Student: The target is a bacterial addiction module toxin of the HicA family: MPKRLNAREIEAFLKKGGFVLVSQEGSHRKWMNRSTGRMVIVPMHQGKELPIGTMMSIIKGSGLSKDFFGL

The starting antibody Fv is: VH: QVQLQQSGAELVRPGTSVKMSCKAAGYTSTEFFMGWIKQRPGHGLEWIGDIYPEKGATNYNEKFKVKATLTADTSSVTAYMQLSSLTSEDSAIYYCTRWEPGGRVYWGQGTLVTVSA VL: DIVMTQSPSSLAMSVGQKVTLSCKSSQSLYHSGIKKNSLAWYQQKPGQSPKMLVYFASNRASGVPDRFIGSGSGTDFTLTISSVQAEDLADYFCQQSFSSTLTFGAGTKLELK

Here is the predicted structure of the unmutated complex.
């Protein structure tokens, strides 16, 4: 089965990759990288894996590689 | 063009608190990160944390999360750092910084804090 | 935390000599999506705040003389001063911003003979 991450796991990797949380609107959390200026939004659905399209969109928007996330 | 104006030097007693400021002169936007860095002789430069003033979101170095409290006033575009329970280990120069998109960083002139019995 | 290791700790040079300063990180600082390394070099003269010389490992900051040359990728970075000038007496620090926890090297002190 293709590996998928939940929102907490994604955010842990984003933090290791230089992203910081800057705001939250409802279940959507905005993360920004100070040096690169990249921004991603993580939908928080407690305990659930992200849909694969959403997960890959966050990874692409982050500018970090799939292997950085253990994928 | 980028000017960070920090508050003046502080001479304080152990066990007290101090609050310093950093005004982002010439800025009207609060959608940028402001950070704080500690410098002591022999200990180099240590990042304390940063704040995104628009929403007040903070990110702390774990080492400093009990020692330091970061706040901001969006109307004056001013960041604040409060240091609590001061000891001699807190005697240092404290710099504020501002991140530009694209990786550039600007530094204030520093605030000297001297903790003396 | 990402450990930043600088070498040498100090050196003394004559005006006009080439200087190479080393900075090594405990993990890669490379962002493959933007093809850049989150590594900066700072100069700090006595009694002054640090001044950024280089960002993204090799981009010279505005107003910095072209004798300051940043290079390297991944975990190994250098700052080269192609012909040292008297005003280059300072401490030089590298700093990573790859992680949300920022860390600095211990610095290299450059002294002039």
């Amino acid at each position: 089965m293709p590996k998928r991450l939940n929102a907490r796991e994604i955010e842990a990797f984003l933090k290791k990759g230089g992203f910081v949380l800057v705001s939250q609107e409802g279940s959507h959390r905005k993360w920004m990288n100070r040096s690169t200026g990249r921004m991603v939004i993580v939908p928080m659905h407690q305990g659930k894996e992200l849909p694969i399209g959403t997960m890959m969109s966050i990874i692409k928007g982050s500018g970090l590689s799939k292997d950085f996330f253990g994928l | 063009q980028v000017q960070l104006q920090q508050s003046g030097a502080e001479l304080v007693r152990p066990g007290t608190s101090v609050k310093m400021s950093c005004k982002a002169a010439g800025y009207t936007s609060t959608e940028f990160f402001m950070g704080w860095i500690k410098q002591r002789p022999g200990h180099g430069l240590e990042w304390i944390g940063d704040i995104y003033p628009e929403k007040g979101a903070t990110n702390y170095n774990e080492k400093f999360k009990v020692k330091a409290t970061l706040t901001a006033d969006t109307s004056s575009v001013t960041a604040y750092m409060q240091l609590s329970s001061l000891t001699s280990e807190d005697s240092a120069i404290y710099y504020c910084t501002r991140w530009e998109p694209g990786g550039r960083v600007y530094w204030g002139q520093g605030t000297l804090v001297t903790v003396s019995a | 935390d990402i450990v930043m290791t600088q070498s040498p700790s100090s050196l003394a040079m004559s005006v006009g000599q080439k200087v190479t300063l080393s900075c090594k990180s405990s993990q890669s600082l490379y962002h493959s999506g933007i093809k850049k390394n989150s590594l900066a070099w700072y100069q700090q003269k006595p009694g002054q705040s640090p001044k950024m010389l280089v960002y993204f490992a090799s981009n010279r900051a505005s107003g910095v003389p072209d004798r300051f040359i940043g290079s390297g990728s991944g975990t190994d970075f250098t700052l080269t001063i192609s012909s040292v000038q008297a005003e280059d007496l300072a401490d030089y620090f590298c700093q990573q911003s790859f992680s949300s926890t920022l860390t600095f090297g211990a610095g290299t002190k450059l002294e002039l003979k």

Tutor: All structures and binding effects here are computed predictions, with no experimental measurements behind them.

Student: Numbering each chain sequentially, the first step puts glutamate in place of VL His31 and aspartate in place of VL Ser100. True or false: predicted binding stays about equal?

Tutor: False; it is far worse, and no reliable pose emerges. His31 rested on target Thr36, while Ser100 hydrogen-bonded with target Lys15 and Arg34. Carboxylates may be costly to bury there. The starting design remains the current lead.

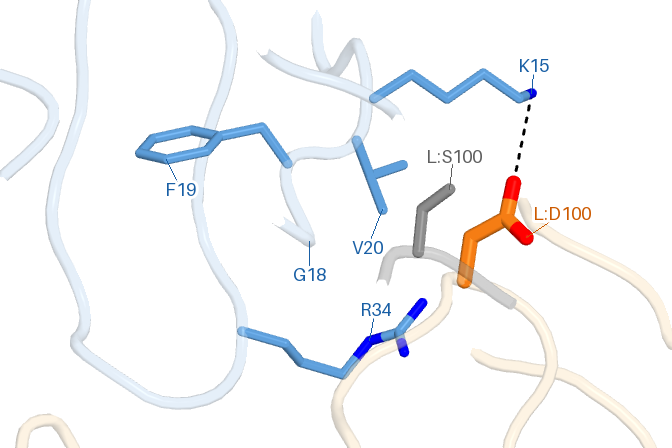
Aspartate in place of VL Ser100 near target Lys15, Gly18 and Arg34, with the old side chain gray, the new orange and the target blue. Here and below, any dashes link polar atoms that lie close in one sampled model; a bond that most other predictions lack is treated as absent in the text.

Student: Are tyrosine in place of VH Phe33, leucine in place of VH Tyr52 and asparagine in place of VL Phe98 an improvement?

Tutor: No, a large predicted regression, with no dependable pose. Phe33 and Tyr52 covered target Val22 and Met32, and Phe98 met target Leu64 and Phe68. Both hydrophobic patches probably suffer.

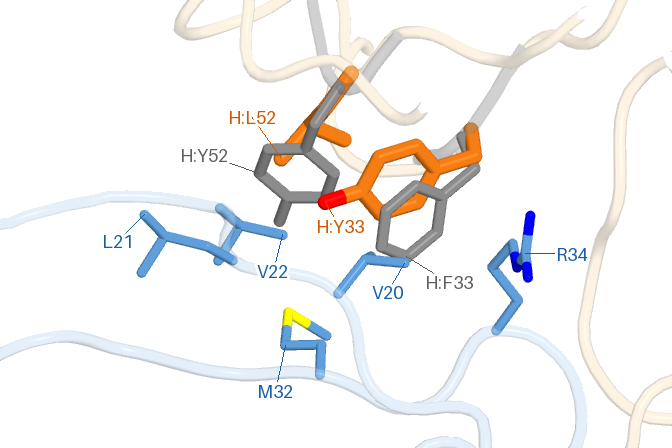
VH Tyr33 and Leu52 laid onto the earlier pose, by target Val20, Val22 and Met32.

Student: With glutamate in place of VL Ile34 and leucine in place of VL Ser38, is binding stronger or weaker?

Tutor: Stronger, as modelled. Isoleucine only leaned against target Thr36 and Arg38; glutamate keeps the Thr36 contact and forms a salt bridge with Arg38. Leu38, like serine, just grazes target Ser35. The charge pairing is the likelier cause, though it isn't isolated. Both changes enter the current lead.

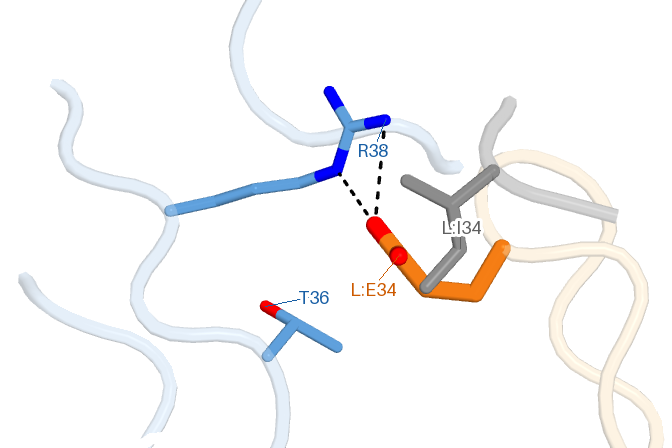
Glutamate in place of VL Ile34, with target Thr36 and Arg38.

Student: Do lysine in place of VH Phe33 and serine in place of VH Gly102 tighten or loosen binding?

Tutor: They loosen it greatly, by the look of the prediction, which finds no trustworthy pose. Phe33 lay against target Val20, Val22, Met32 and Arg34, an unpromising home for a positive charge. Serine might also disturb Gly102's backbone bond with target Ser35.

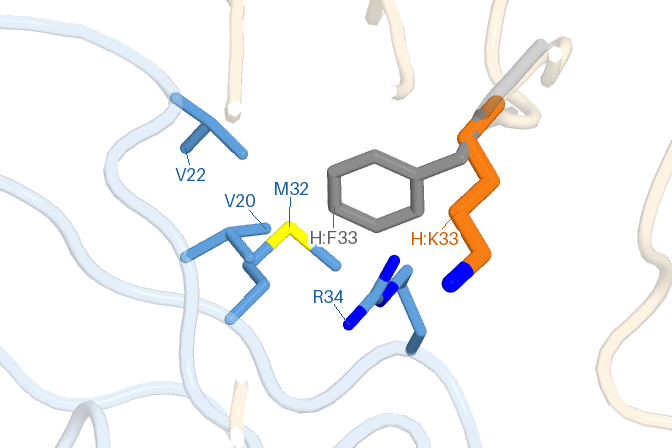
VH Lys33 laid onto the earlier pose, among target Val20, Val22, Met32 and Arg34.

Student: How would you characterise glycine in place of VL Phe56 with tyrosine in place of VL Leu102?

Tutor: Unfavourable: predicted binding suffers. Position 56 loses a faint touch on target Ser35. Tyr102 trades leucine's packing on target Arg34 for a hydrogen bond to Ser35's backbone. The pose shifts, perhaps to fit the ring, and VH contacts with target Val20 and Val22 are lost.

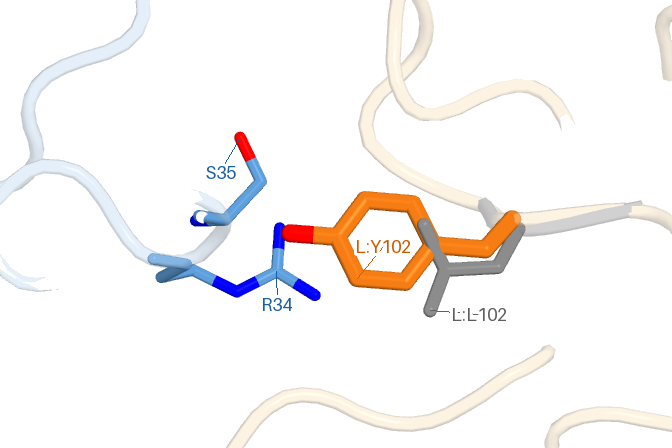
Tyrosine in place of VL Leu102 near target Arg34 and Ser35, with the old binder laid onto the new pose.

Student: Phenylalanine in place of VL His31 and glycine in place of VL Ser100 leave binding about equal. True or false?

Tutor: False; the variant is predicted to bind better. Histidine touched target Thr36 and Gly63; phenylalanine also reaches Arg38 and Leu64, plausibly because a nonpolar ring suits that surface. Gly100 gives up serine's side-chain contacts but keeps backbone bonds with target Lys15 and Arg34. This becomes the current lead.

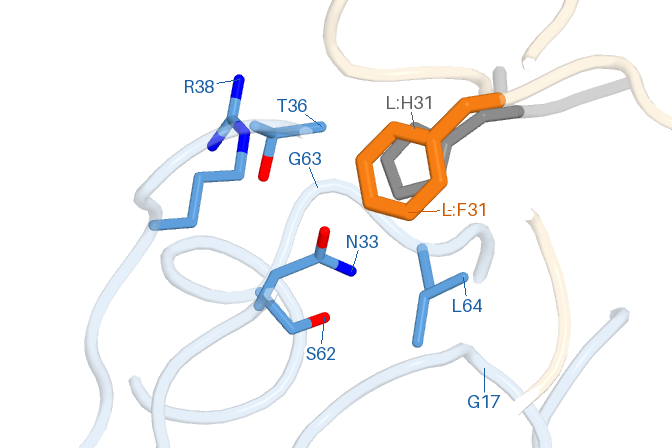
Phenylalanine in place of VL His31, among target Thr36, Arg38, Gly63 and Leu64.

Student: Do aspartate in place of VH Glu100, tryptophan in place of VL Gly33 and leucine in place of VL Phe56 improve things?

Tutor: No, predicted binding falls sharply. Trp33 lies against target Lys60 and Gly63 but forfeits glycine's backbone bonds with target Arg38 and Gly63, which may need a close approach. The other positions had only marginal contacts.

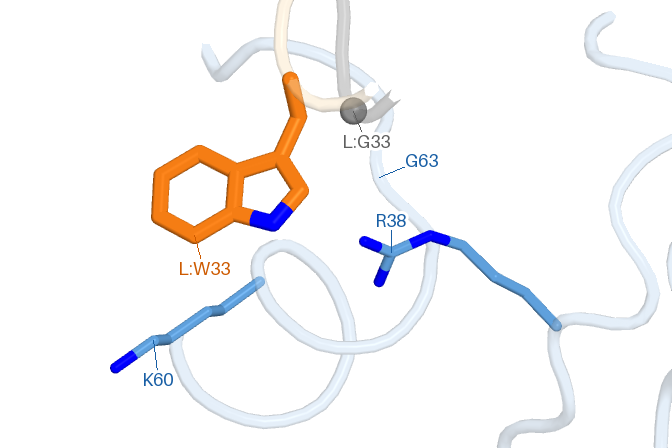
Tryptophan in place of VL Gly33, with target Arg38, Lys60 and Gly63.

Student: Stronger or weaker, with threonine in place of VL Asn59 and leucine in place of VL Ser97?

Tutor: Neither; the prediction is about equal. Position 59 makes no lasting contact either way, and Leu97 still bonds to target Ser35, using its backbone, so the hydroxyl seems dispensable. Neither change is kept.

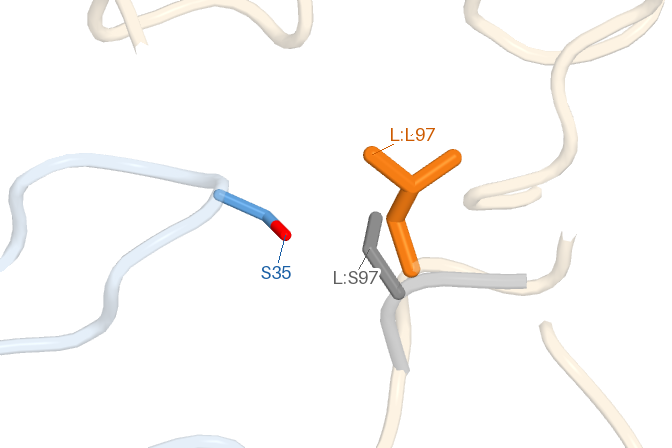
Leucine in place of VL Ser97, beside target Ser35.

Student: Is binding tightened or loosened by valine in place of VH Gly103 and proline in place of VL Gly100?

Tutor: Loosened, going by the model. Val103 loses glycine's backbone bond with target Ser35, as does neighbouring VH Gly102. Pro100 touches target Lys15 but no longer bonds to it, presumably because proline lacks an amide hydrogen.

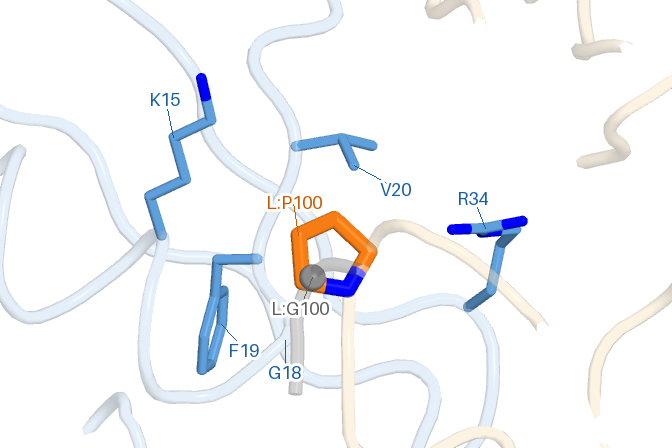
Proline in place of VL Gly100, near target Lys15, Gly18 and Arg34.

Student: What is the effect of alanine in place of VH Gly102 and serine in place of VL Gly100?

Tutor: Neutral: computed binding is essentially unaltered. Alanine loses the backbone bond with target Ser35, while serine regains side-chain contacts with target Lys15 and Gly18. These may cancel, or both be minor. The current lead stands.

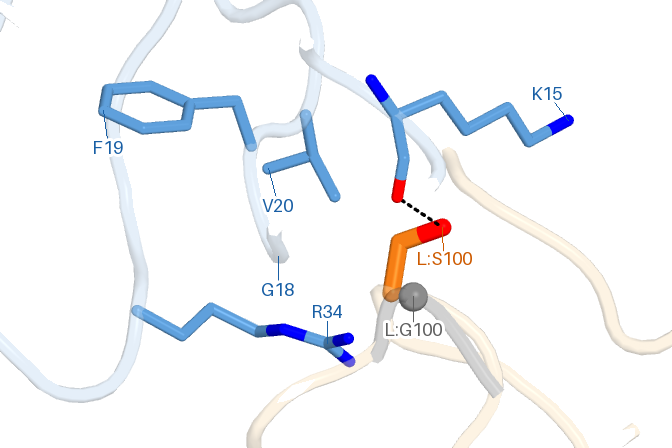
Serine in place of VL Gly100, near target Lys15, Gly18 and Arg34.

Student: True or false: histidine in place of VH Phe33, tryptophan in place of VH Asp50 and leucine in place of VL Gly33 make little difference?

Tutor: False; predicted binding is far worse, without a credible pose. The changes remove Asp50's salt bridge with target Arg34, put a more polar ring on the target's valines, and add bulk where Gly33 approached target Gly63. Any could be responsible.

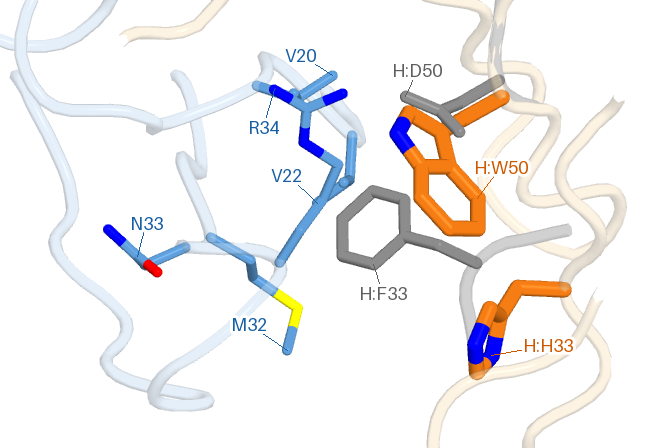
VH His33 and Trp50 laid onto the earlier pose, near target Val20, Val22, Met32 and Arg34.

Student: Is asparagine in place of VH Pro101 with threonine in place of VL Phe56 an improvement?

Tutor: No; modelled binding is neither better nor worse, so neither is kept. Proline sat against target Gly37, whereas asparagine only skims that loop. Thr56 loses the light touch on target Ser35. Both positions look peripheral.

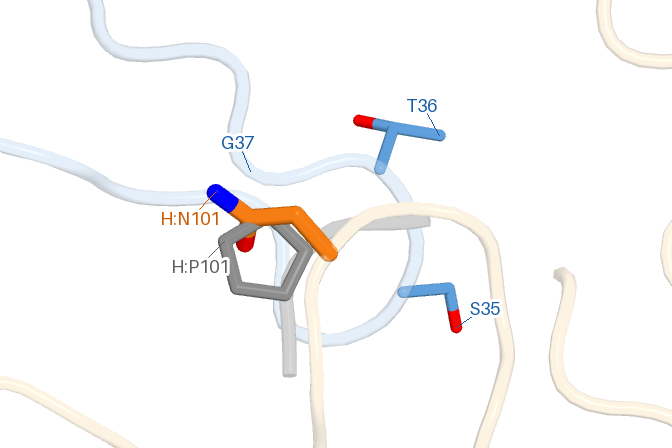
Asparagine in place of VH Pro101, by target Ser35, Thr36 and Gly37.

Student: And tyrosine in place of VL Phe56 with tryptophan in place of VL Gly100: stronger or weaker?

Tutor: Weaker, in the prediction. Tyr56 stays marginal. Trp100 keeps the backbone bonds and adds packing on target Lys15 and Val20, but VL Phe98 loses target Leu64. The bulky ring may nudge the loop, though the contacts don't settle it.

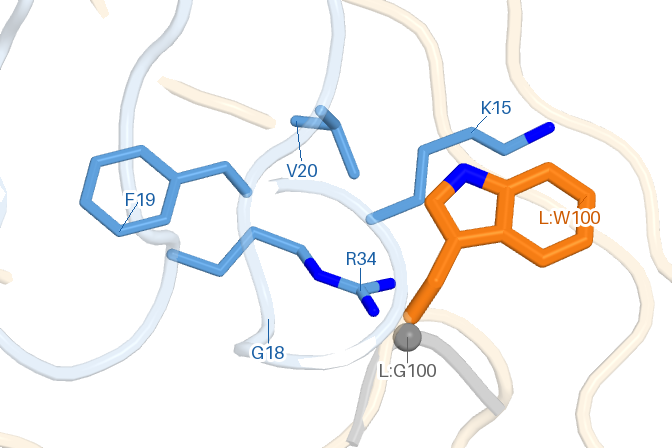
Tryptophan in place of VL Gly100, near target Lys15, Val20 and Arg34.

Student: Do leucine in place of VH Asn59 and arginine in place of VL Leu38 tighten or loosen it?

Tutor: They are expected to loosen it greatly. Leu59 meets target Val20 as asparagine did. The new arginine bonds to target Ser35, but VL Ser97 loses its bond there and VL Phe98 its bond with target Gly18. A long, charged side chain may crowd this already basic region.

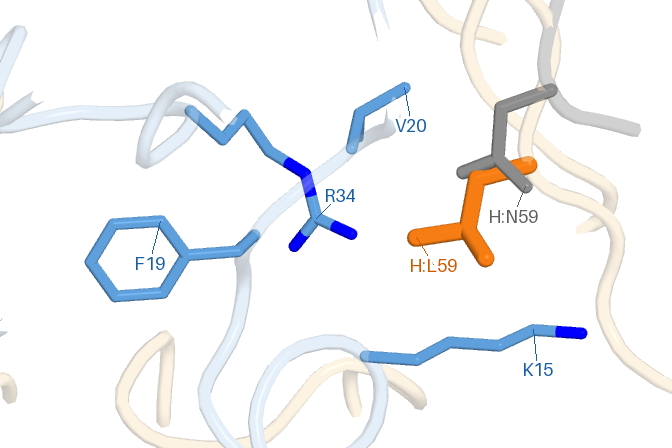
Leucine in place of VH Asn59, near target Val20 and Arg34.

Student: Characterise three VL changes together: tyrosine in place of Ser32, leucine in place of Ser97 and serine in place of Gly100.

Tutor: Favourable: predicted binding improves. Tyr32 settles against target Ser65, which serine only brushed. Leu97 bonds to target Ser35 through its backbone, and Ser100 contacts target Lys15 and Gly18. Those two appeared in neutral steps, so tyrosine's added surface is the likeliest cause, though never tried alone. All three join the current lead.

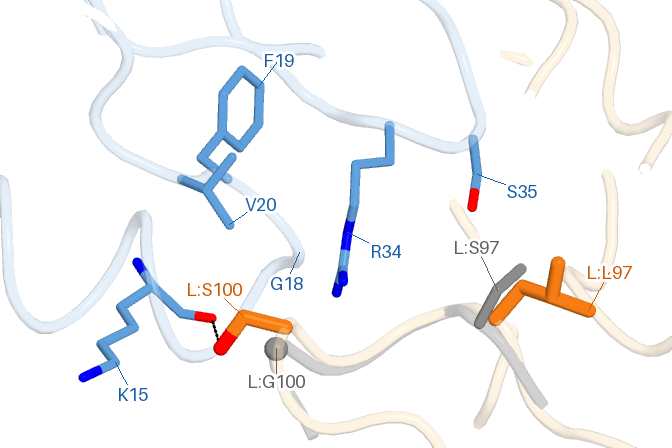
VL Ser100 and Leu97, with target Lys15, Gly18, Arg34 and Ser35.

Student: Isoleucine in place of VH Pro53 and lysine in place of VH Val105 leave binding about equal. True or false?

Tutor: True, as computed. Neither position holds a contact with the target before or after, and the current lead stays.

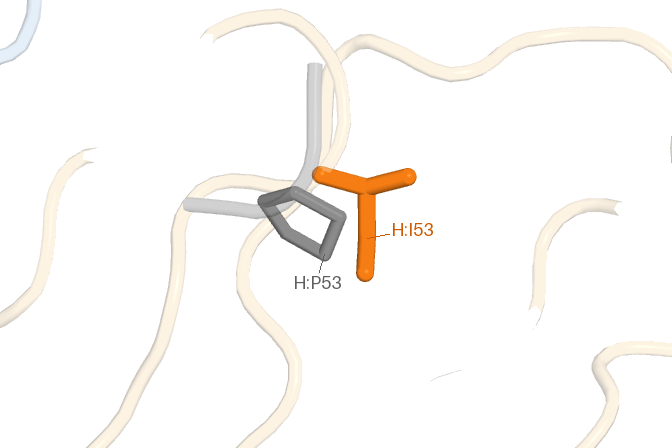
Isoleucine in place of VH Pro53, with no target residue near enough to draw.

Student: Does serine in place of VH Tyr52 with phenylalanine in place of VL Leu38 improve binding?

Tutor: No, a predicted regression. Serine no longer reaches target Val22 and Met32. Phe38 presses on target Ser35 and Thr36 more than leucine did, but VL Ser99 loses its bond to target Arg34. Uncovering the hydrophobic patch probably outweighs the new packing.

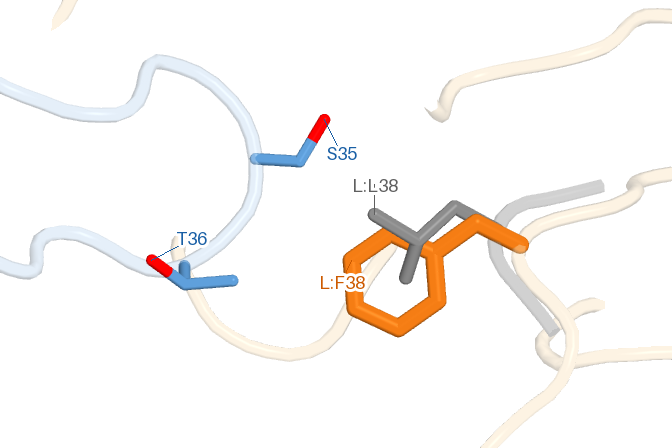
Phenylalanine in place of VL Leu38, with target Ser35 and Thr36.

Student: Which design is best overall?

Tutor: The current lead, predicted to bind far better than the start. VH is unchanged, and VL gains Phe31, Tyr32, Glu34, Leu38 and Leu97: VH: QVQLQQSGAELVRPGTSVKMSCKAAGYTSTEFFMGWIKQRPGHGLEWIGDIYPEKGATNYNEKFKVKATLTADTSSVTAYMQLSSLTSEDSAIYYCTRWEPGGRVYWGQGTLVTVSA VL: DIVMTQSPSSLAMSVGQKVTLSCKSSQSLYFYGEKKNLLAWYQQKPGQSPKMLVYFASNRASGVPDRFIGSGSGTDFTLTISSVQAEDLADYFCQQLFSSTLTFGAGTKLELK

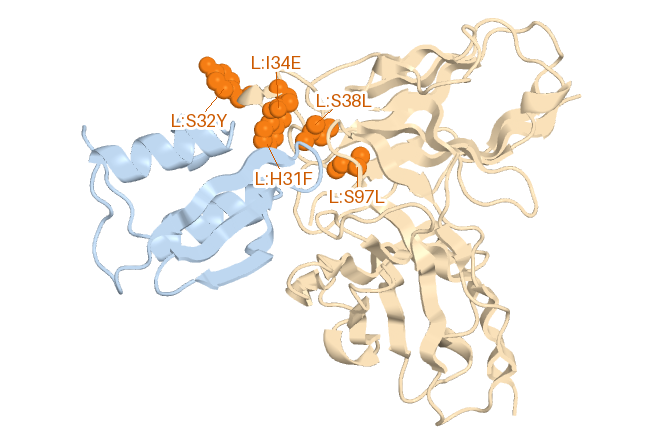
The final complex, with the target pale blue, the binder pale orange and side chains differing from the start as orange spheres.

Student: So what does this target want?

Tutor: The predictions favour aromatic cover: VH Phe33 and Tyr52 over target Val22 and Met32, VL Phe31 by target Thr36 and Leu64, VL Tyr32 on target Ser65, and VL Phe98 on target Phe68. They favour acids facing the arginines, VH Asp50 at target Arg34 and VL Glu34 at target Arg38, with VL Leu102 also against Arg34. Where backbones meet, they prefer small residues: glycine at VH 103 and VL 33, and serine or glycine at VL 100. They discourage bulk at those positions, added charge at VH 33 or VL 31 and 38, and loss of the aromatic rings, although each of these lessons rests on changes made in combination.